Q: The target is a DUF6894 domain-containing protein from the Rhizobium/Agrobacterium group: MSSFQFRFWDRDGAVATDEIYEFRDLFAAVDEAKLVLAEMVLDGIPAKSGDVMAVEVVNADGVIAAKVGLTLSVDYPSA

The starting nanobody, numbered sequentially along its chain, is: QVQLQESGGGLVQPGGSLRLSCAASGTTDSVKPRGWYRQAPGKERELVASITKRGFRFYAESVEGRFTISRDNVKNTLYLQMNSLKPEDTAMYYCRDSRYGSWGQGTQVTVSS

A model of the two together, with the target as the first chain:
């Protein structure tokens, strides 16, 4: 079992979990971070074309062990 | 259709406490990850706290350790317990539902120094 904290980032700021959570391994924490990112996007966190949104998986030593990112793009082709 | 109603704001002295509520009417599926936001006069609206449906709680650094977000799924109500309030916490506080991207009318929190 390994301990991780999540931090959400976008261009307007950052928020982080107030607790540390245990997962079987880093890959399990990354899988959860994917779900967290999806929920934060659906919660209406601002996402303009070109914006990057990310969840950082931070280990017990305060080191970023993984970053799960998403870039929004909107294209209006001439047709 | 989900409708949001913020309440619990008021005038408090520094160091005081307030508990904000955001009542959501409609299906419980609309009480997905929601955040508390605030906007002070002349400033941009900022995310203060968020809770995911799996129960992860996120806070801005400026409020961490002082504010606590929670949700009552039976009442479809989101809460923000605000302790150790400071003048810089003075703002209009809003909750938001991701389905609409719309804001409620907000509840004013004023911390007088």
């Amino acid at each position: 079992m390994s301990s991780f904290q999540f931090r959400f980032w976008d261009r307007d700021g950052a928020v982080a979990t107030d607790e540390i959570y245990e997962f079987r391994d880093l890959f399990a924490a990354v899988d959860e971070a994917k779900l967290v990112l999806a929920e934060m996007v659906l919660d209406g966190i601002p996402a303009k074309s070109g914006d990057v949104m990310a969840v950082e998986v931070v280990n017990a030593d305060g080191v970023i062990a993984a970053k799960v990112g998403l870039t929004l793009s909107v294209d209006y082709p001439s047709a | 259709q989900v409708q949001l109603q913020e309440s619990g704001g008021g005038l408090v002295q520094p160091g005081g406490s307030l508990r904000l509520s955001c009542a959501a009417s409609g299906t419980t599926d609309s009480v997905k990850p929601r955040g508390w936001y605030r906007q002070a006069p002349g400033k941009e609206r900022e995310l203060v706290a968020s809770i995911t449906k799996r129960g992860f709680r996120f806070y801005a650094e400026s409020v961490e350790g002082r504010f606590t977000i929670s949700r009552d799924n039976v009442k479809n109500t989101l809460y923000l317990q605000m302790n150790s309030l400071k003048p810089e916490d003075t703002a209009m506080y809003y909750c938001r539902d991701s389905r609409y991207g719309s804001w409620g009318q907000g509840t004013q929190v004023t911390v007088s120094s």

A: Every structure and outcome here is a computed prediction that no experiment has confirmed.

Q: Binder R54 forms a salt bridge with target E32, F56 lies against target F6, T17, Y21, E32 and V36, Y59 meets target A16 and D18, and R99 has no steady contact. What happens to binding with R54H/F56I/Y59R/R99F?

A: Binding is predicted to improve, so this mutant becomes the reference, the design that further changes build on. H54 hydrogen-bonds to target E32, I56 keeps target F6, Y21 and E32, and F99 finds no steady partner. R59 adds a salt bridge to target D18, while binder R34 and R57 gain bridges to target E39 and E19. Better charge pairing may help, but no single change can be credited.

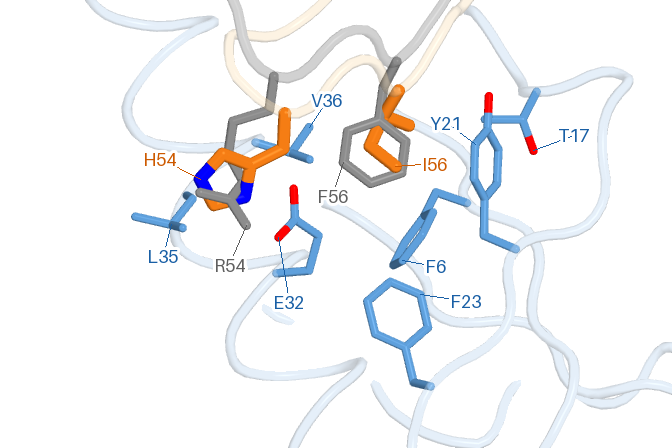
F56I and R54H are shown with old side chains gray, new ones orange and target residues, including F6, Y21 and E32, blue. Only one of the repeated predictions is pictured each time, with dashes for its possible hydrogen bonds; only those that persist from model to model count as bonds in the text.

Q: Binder I56 rests on target F6, Y21 and E32. Is I56V expected to keep, gain or lose binding?

A: It is expected to lose a great deal, and no reliable bound arrangement emerges. Valine is one carbon smaller and may fall short of the target's aromatic rings.

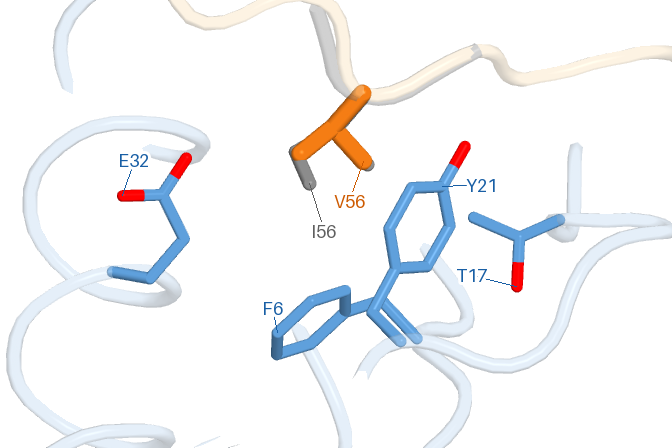
I56V is shown beside target F6, T17, Y21 and E32.

Q: Binder F58 sits among target F6, F8, V15, A16, T17, V36 and M40. Is F58V likely to hurt the interaction?

A: Yes, predicted binding drops sharply, and the binder cannot be placed with confidence. Valine probably cannot fill this hydrophobic pocket between the target's strands and helix.

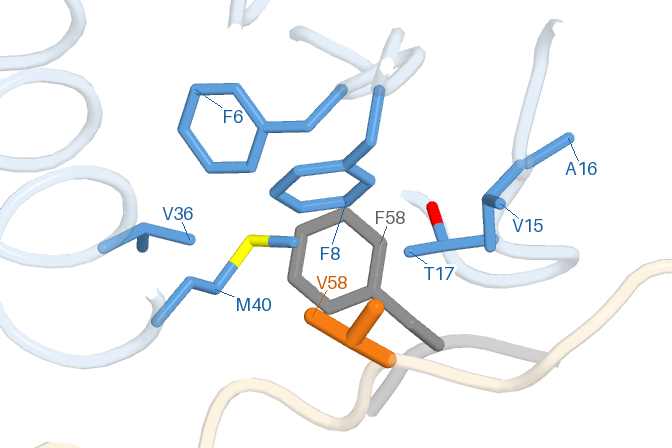
F58V is shown with target F6, F8, V15, V36 and M40.

Q: Is F58L, in that same pocket, worse at binding than the reference?

A: Yes, it is predicted to be worse. L58 keeps target V15, A16 and T17 but loses F6, F8, V36 and M40. Hydrophobic character alone seems insufficient without the ring's reach.

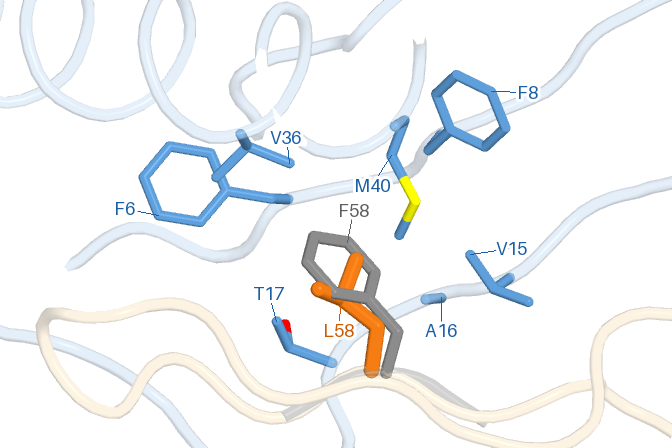
F58L is shown with target F6, V15, A16, T17 and V36.

Q: Binder R34 pairs with target E39 and D43, R57 bonds to target E19 and Y21, and F58 fills the pocket. What happens with R34H/R57S/F58E?

A: Modelled binding deteriorates greatly, leaving no dependable complex to inspect. Burying a carboxylate while removing salt bridges is plausibly costly, though the effects cannot be separated.

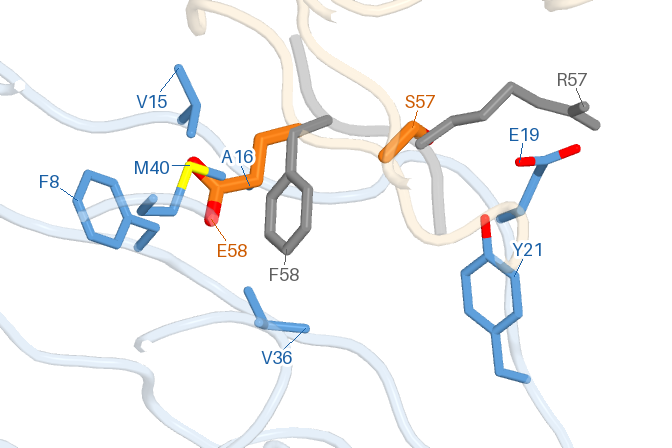
F58E and R57S are overlaid on the reference's pose near target F8, E19, Y21 and V36.

Q: Binder R59 makes a backbone-to-backbone hydrogen bond with target A16 and a salt bridge with target D18. Should R59E keep, gain or lose binding?

A: A large loss is predicted. The backbone bond survives, but E59 puts a negative charge beside target D18, which also loses its hydrogen bond to binder G65. Repulsion is the likely cause.

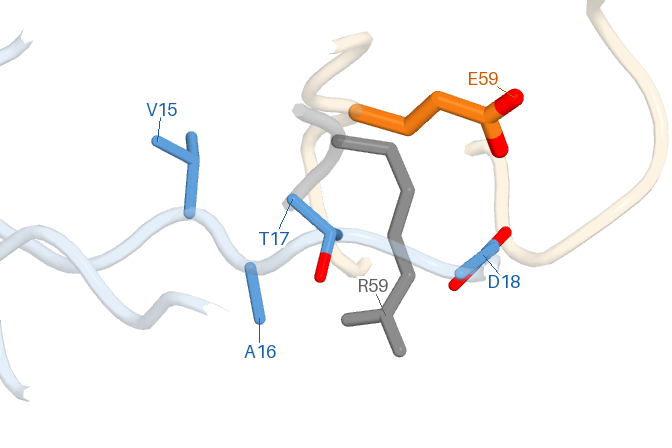
R59E is shown alongside target V15, A16, T17 and D18.

Q: Binder K53 hydrogen-bonds to target E39 through its backbone. Is K53S likely to hurt?

A: No, it is predicted to help, and this mutant becomes the reference. S53 keeps that bond and adds another to target E39, while binder H54 settles against target L35. A short hydroxyl side chain seems better placed than lysine to meet this glutamate.

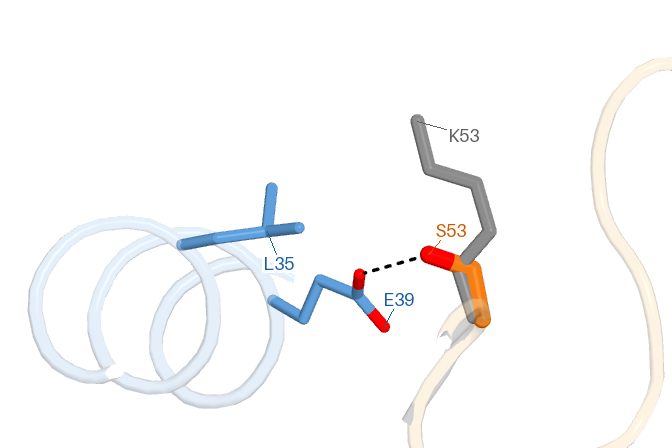
K53S is shown with target L35 and E39.

Q: Binder R34 forms salt bridges with target E39 and D43. Is R34M worse at binding than the reference?

A: No, it is predicted to be better and is carried forward. M34 has no steady contact, but binder R96 now pairs with target D43, and P33 rests on target E39. Binder T52 and F58 lose touch with target V36 and F8, respectively. The benefit may be indirect, with other residues taking over the arginine's partners.

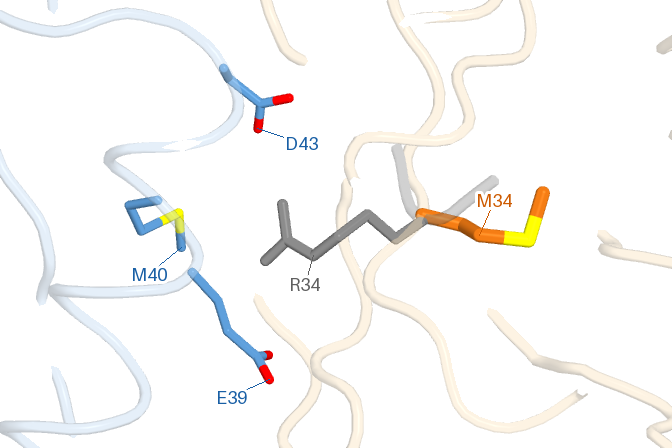
R34M is shown near target E39, M40 and D43.

Q: Binder F58 still touches target F6, V15, A16, T17, V36 and M40. What happens with F58S?

A: Predicted binding deteriorates severely. S58 touches only target F8, binder L47 leaves target V15, and R59 loses its backbone bond to target A16. The ring probably holds the surrounding interface in place too.

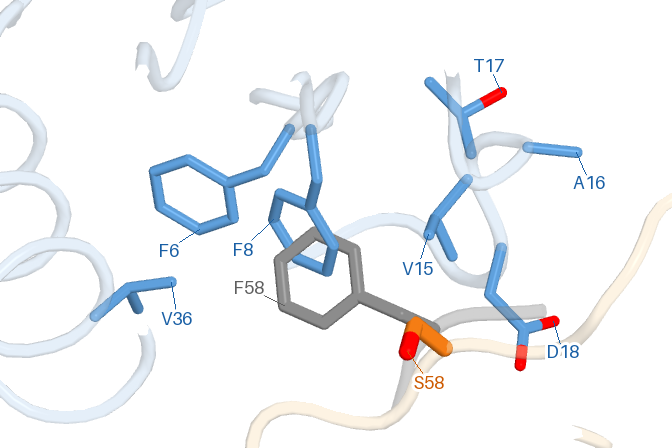
F58S is shown among target F6, F8, V15, A16 and V36.

Q: Binder F99 only grazes target L42. Is F99L expected to keep, gain or lose binding?

A: Binding is expected to hold about level, so the reference stays. L99 brushes target L42 just as lightly, which suggests that little depends on this side chain.

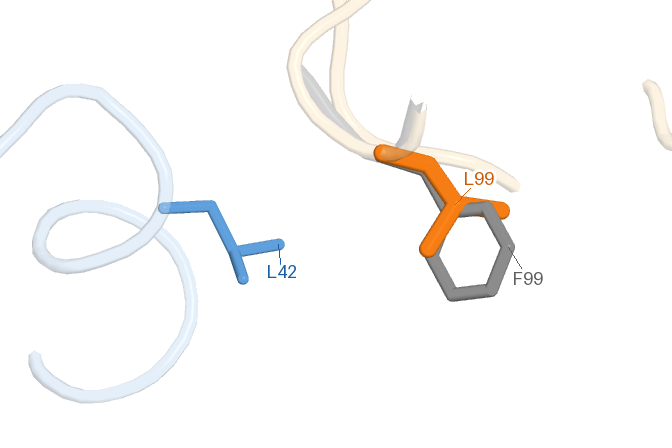
F99L is shown beside target L42.

Q: Binder F58 occupies the pocket, R59 pairs with target D18, and S98 hydrogen-bonds to target D43. Is F58L/R59Y/S98G likely to hurt?

A: Yes, predicted binding weakens. L58 reaches only target V15, A16 and T17, and Y59 touches target D18 without a salt bridge. Target D43 loses both the serine's hydrogen bond and its bridge to binder R96. F58L is unfavorable alone, so it probably contributes here.

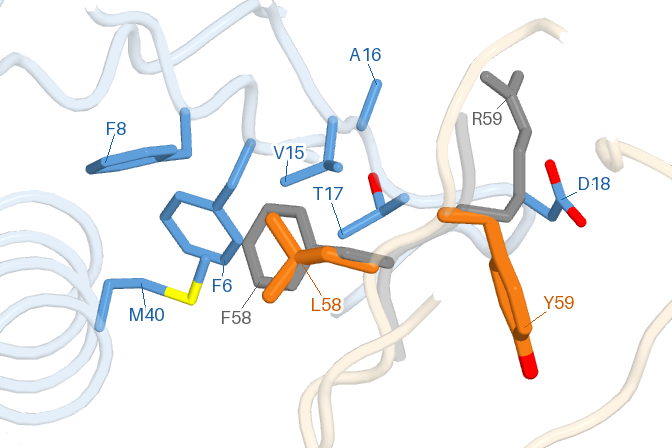
F58L and R59Y are shown with target F6, V15, A16, D18 and M40.

Q: Binder S53 bonds to target E39 through both backbone and side chain. Is S53D worse than the reference?

A: Yes, it is predicted to be far worse. D53 keeps the backbone bond but brings its charge close to target E39, and the two probably repel. Binder H54 also leaves target L35, and R96 trades its salt bridge with target D43 for a bond to that residue's backbone.

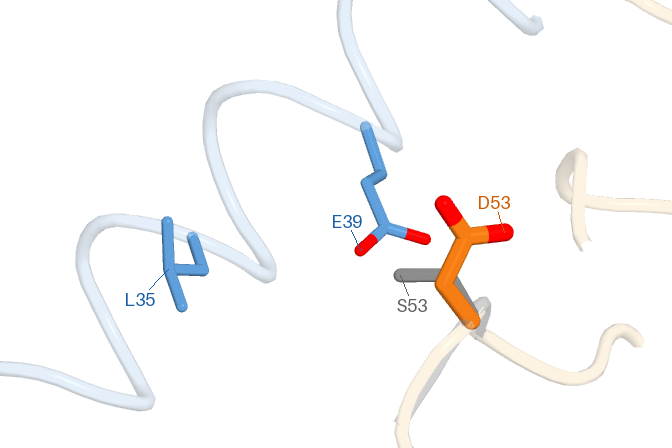
S53D is shown with target L35 and E39.

Q: Binder S53 bonds to target E39, G55 skims target Y21, and R57 and R59 pair with target E19 and D18. What happens with S53N/G55S/R57D/R59G?

A: Computed binding deteriorates greatly, with no trustworthy placement of the binder. D57 may repel target E19, and G59 may loosen the backbone pairing, but neither change is isolated.

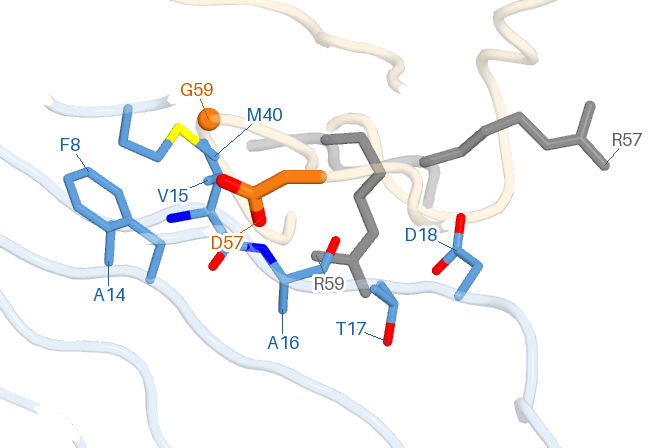
R57D and R59G are overlaid on the reference's pose near target V15, A16, T17 and D18.

Q: Binder T28 and V31 have no steady contacts, I56 meets target F6, Y21 and E32, and R57 bonds to target E19 and Y21. Should T28I/V31S/I56L/R57K keep, gain or lose binding?

A: Predicted binding stays about the same, and the changes are not kept. I28 and S31 remain uninvolved, L56 touches the same residues, and K57 preserves the salt bridge and backbone bond. Both interface changes appear to conserve the chemistry that matters.

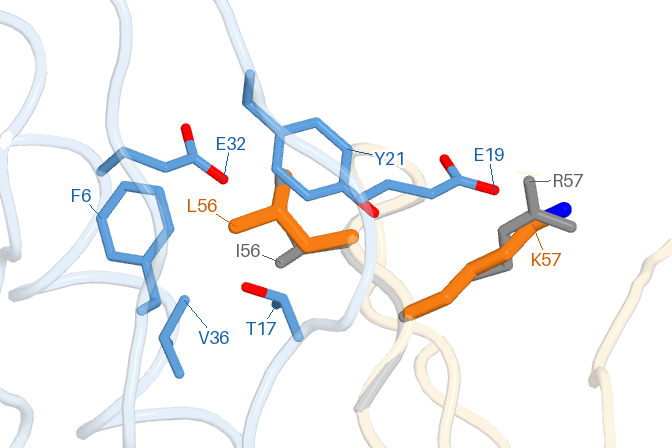
R57K and I56L are shown with target F6, E19, Y21 and E32.

Q: Binder V31 and K32 lack steady contacts, while R57 engages target E19 and Y21. Is V31I/K32S/R57K likely to hurt?

A: No, it is expected to help, and this mutant becomes the reference. K57 keeps both bonds, while I31 and S32 have no steady partners. Binder R96 gains a hydrogen bond to the backbone of target L42, and S98 now lies against that leucine. The changed residues' own contacts do not explain the gain.

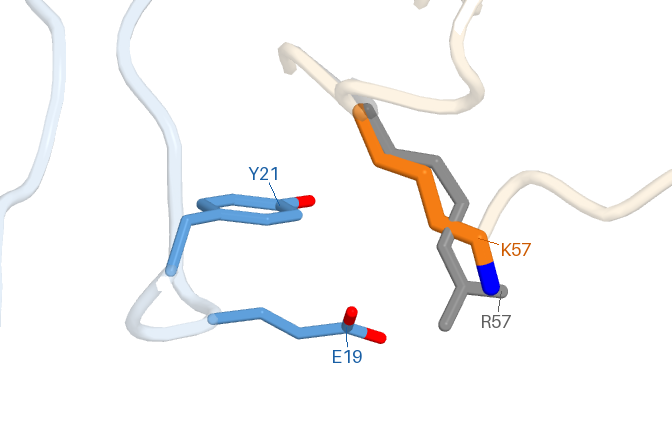
R57K is shown beside target E19 and Y21.

Q: Binder R96 bonds to the backbone of target L42 and pairs with target D43. Is R96H worse than the reference?

A: No, it is predicted to be roughly equivalent, and R96 stays. H96 hydrogen-bonds to target D43, and the backbone of binder G65 bonds to target D18, perhaps offsetting the lost contacts.

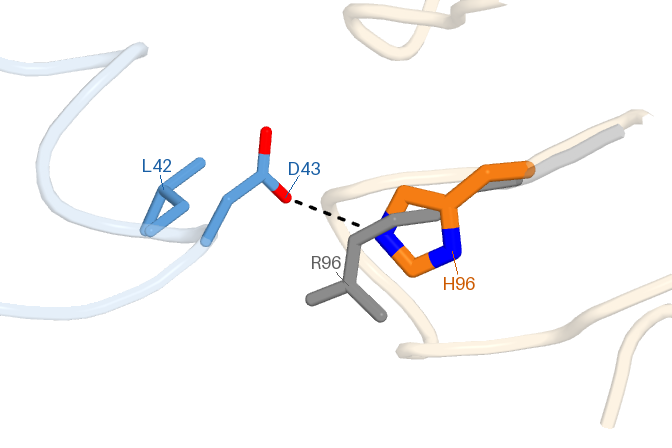
R96H is shown with target L42 and D43.

Q: Binder R59 still has its backbone bond to target A16 and salt bridge to target D18. What happens with R59Y alone?

A: Predicted binding stays about level, leaving the reference unchanged. Y59 retains the backbone bond and lies against target D18, so the salt bridge appears dispensable.

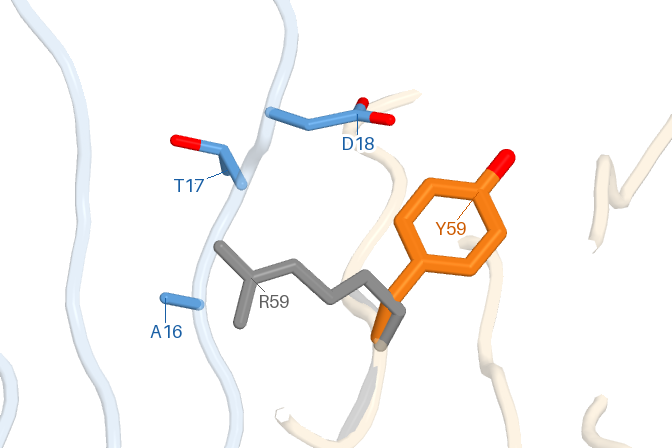
R59Y is shown alongside target A16, T17 and D18.

Q: Binder P33 rests on target E39, while K57, R59 and R96 pair with target E19, D18 and D43, respectively. Should P33L/K57H/R59S/R96F keep, gain or lose binding?

A: A heavy loss is predicted, and no convincing complex emerges. Removing several positive charges that face an acidic surface may be too much at once, though replacing the proline could also matter.

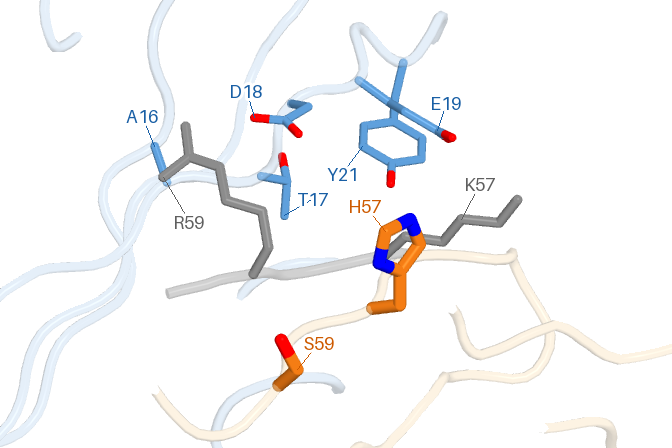
K57H and R59S are shown with target A16, D18, E19 and Y21.

Q: Binder F99 now lies against target L42. Is F99R likely to hurt?

A: No, predicted binding is about the same, and F99 stays. R99 only brushes target L42, so that packing seems to add little.

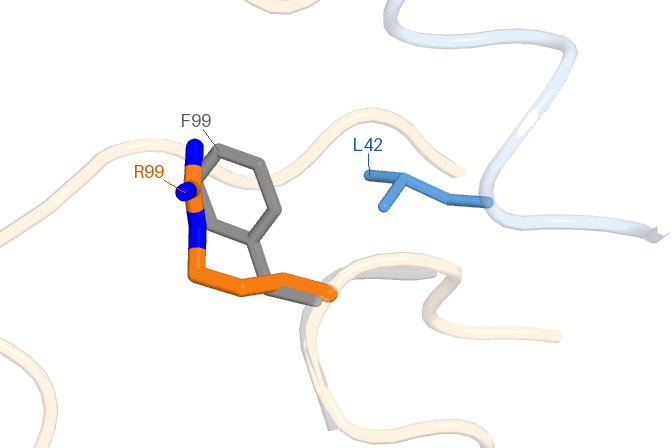
F99R is shown beside target L42.

Q: Which design is best overall?

A: The one carrying V31I/K32S/R34M/K53S/R54H/F56I/R57K/Y59R/R99F, which has a confidently modelled interface and is predicted to bind far better than the start: QVQLQESGGGLVQPGGSLRLSCAASGTTDSISPMGWYRQAPGKERELVASITSHGIKFRAESVEGRFTISRDNVKNTLYLQMNSLKPEDTAMYYCRDSFYGSWGQGTQVTVSS

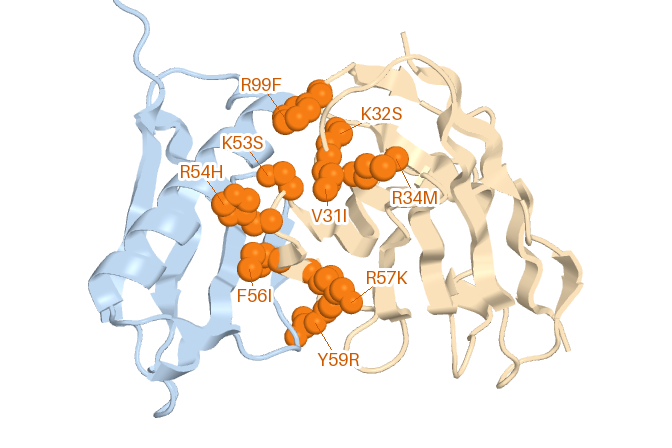
The final complex shows the target in pale blue and the binder in pale orange, with side chains that differ from the start as orange spheres.

Q: What does this target want from a binder?

A: The predictions favor an interface carried by CDR2, with phenylalanine at binder position 58 filling the pocket between the target's strands and helix. Beside it, position 56 suits isoleucine, or apparently leucine, against target F6 and Y21.

Around that core, they favor hydrogen-bond donors and positive charges facing the target's acids: serine at 53 for target E39, lysine or arginine at 57 for target E19, and arginine or histidine at 96 for target D43. Binder H54 meets target E32, though its own contribution is not isolated. Position 59 pairs its backbone with target A16 and accepts arginine or tyrosine. A salt bridge is not automatically a gain, since methionine outperforms arginine at binder position 34, and position 99 is tolerant.

The predictions disfavor shrinking binder position 56 to valine, replacing the ring at 58 with a smaller side chain, and putting an acidic residue at 53 or 59.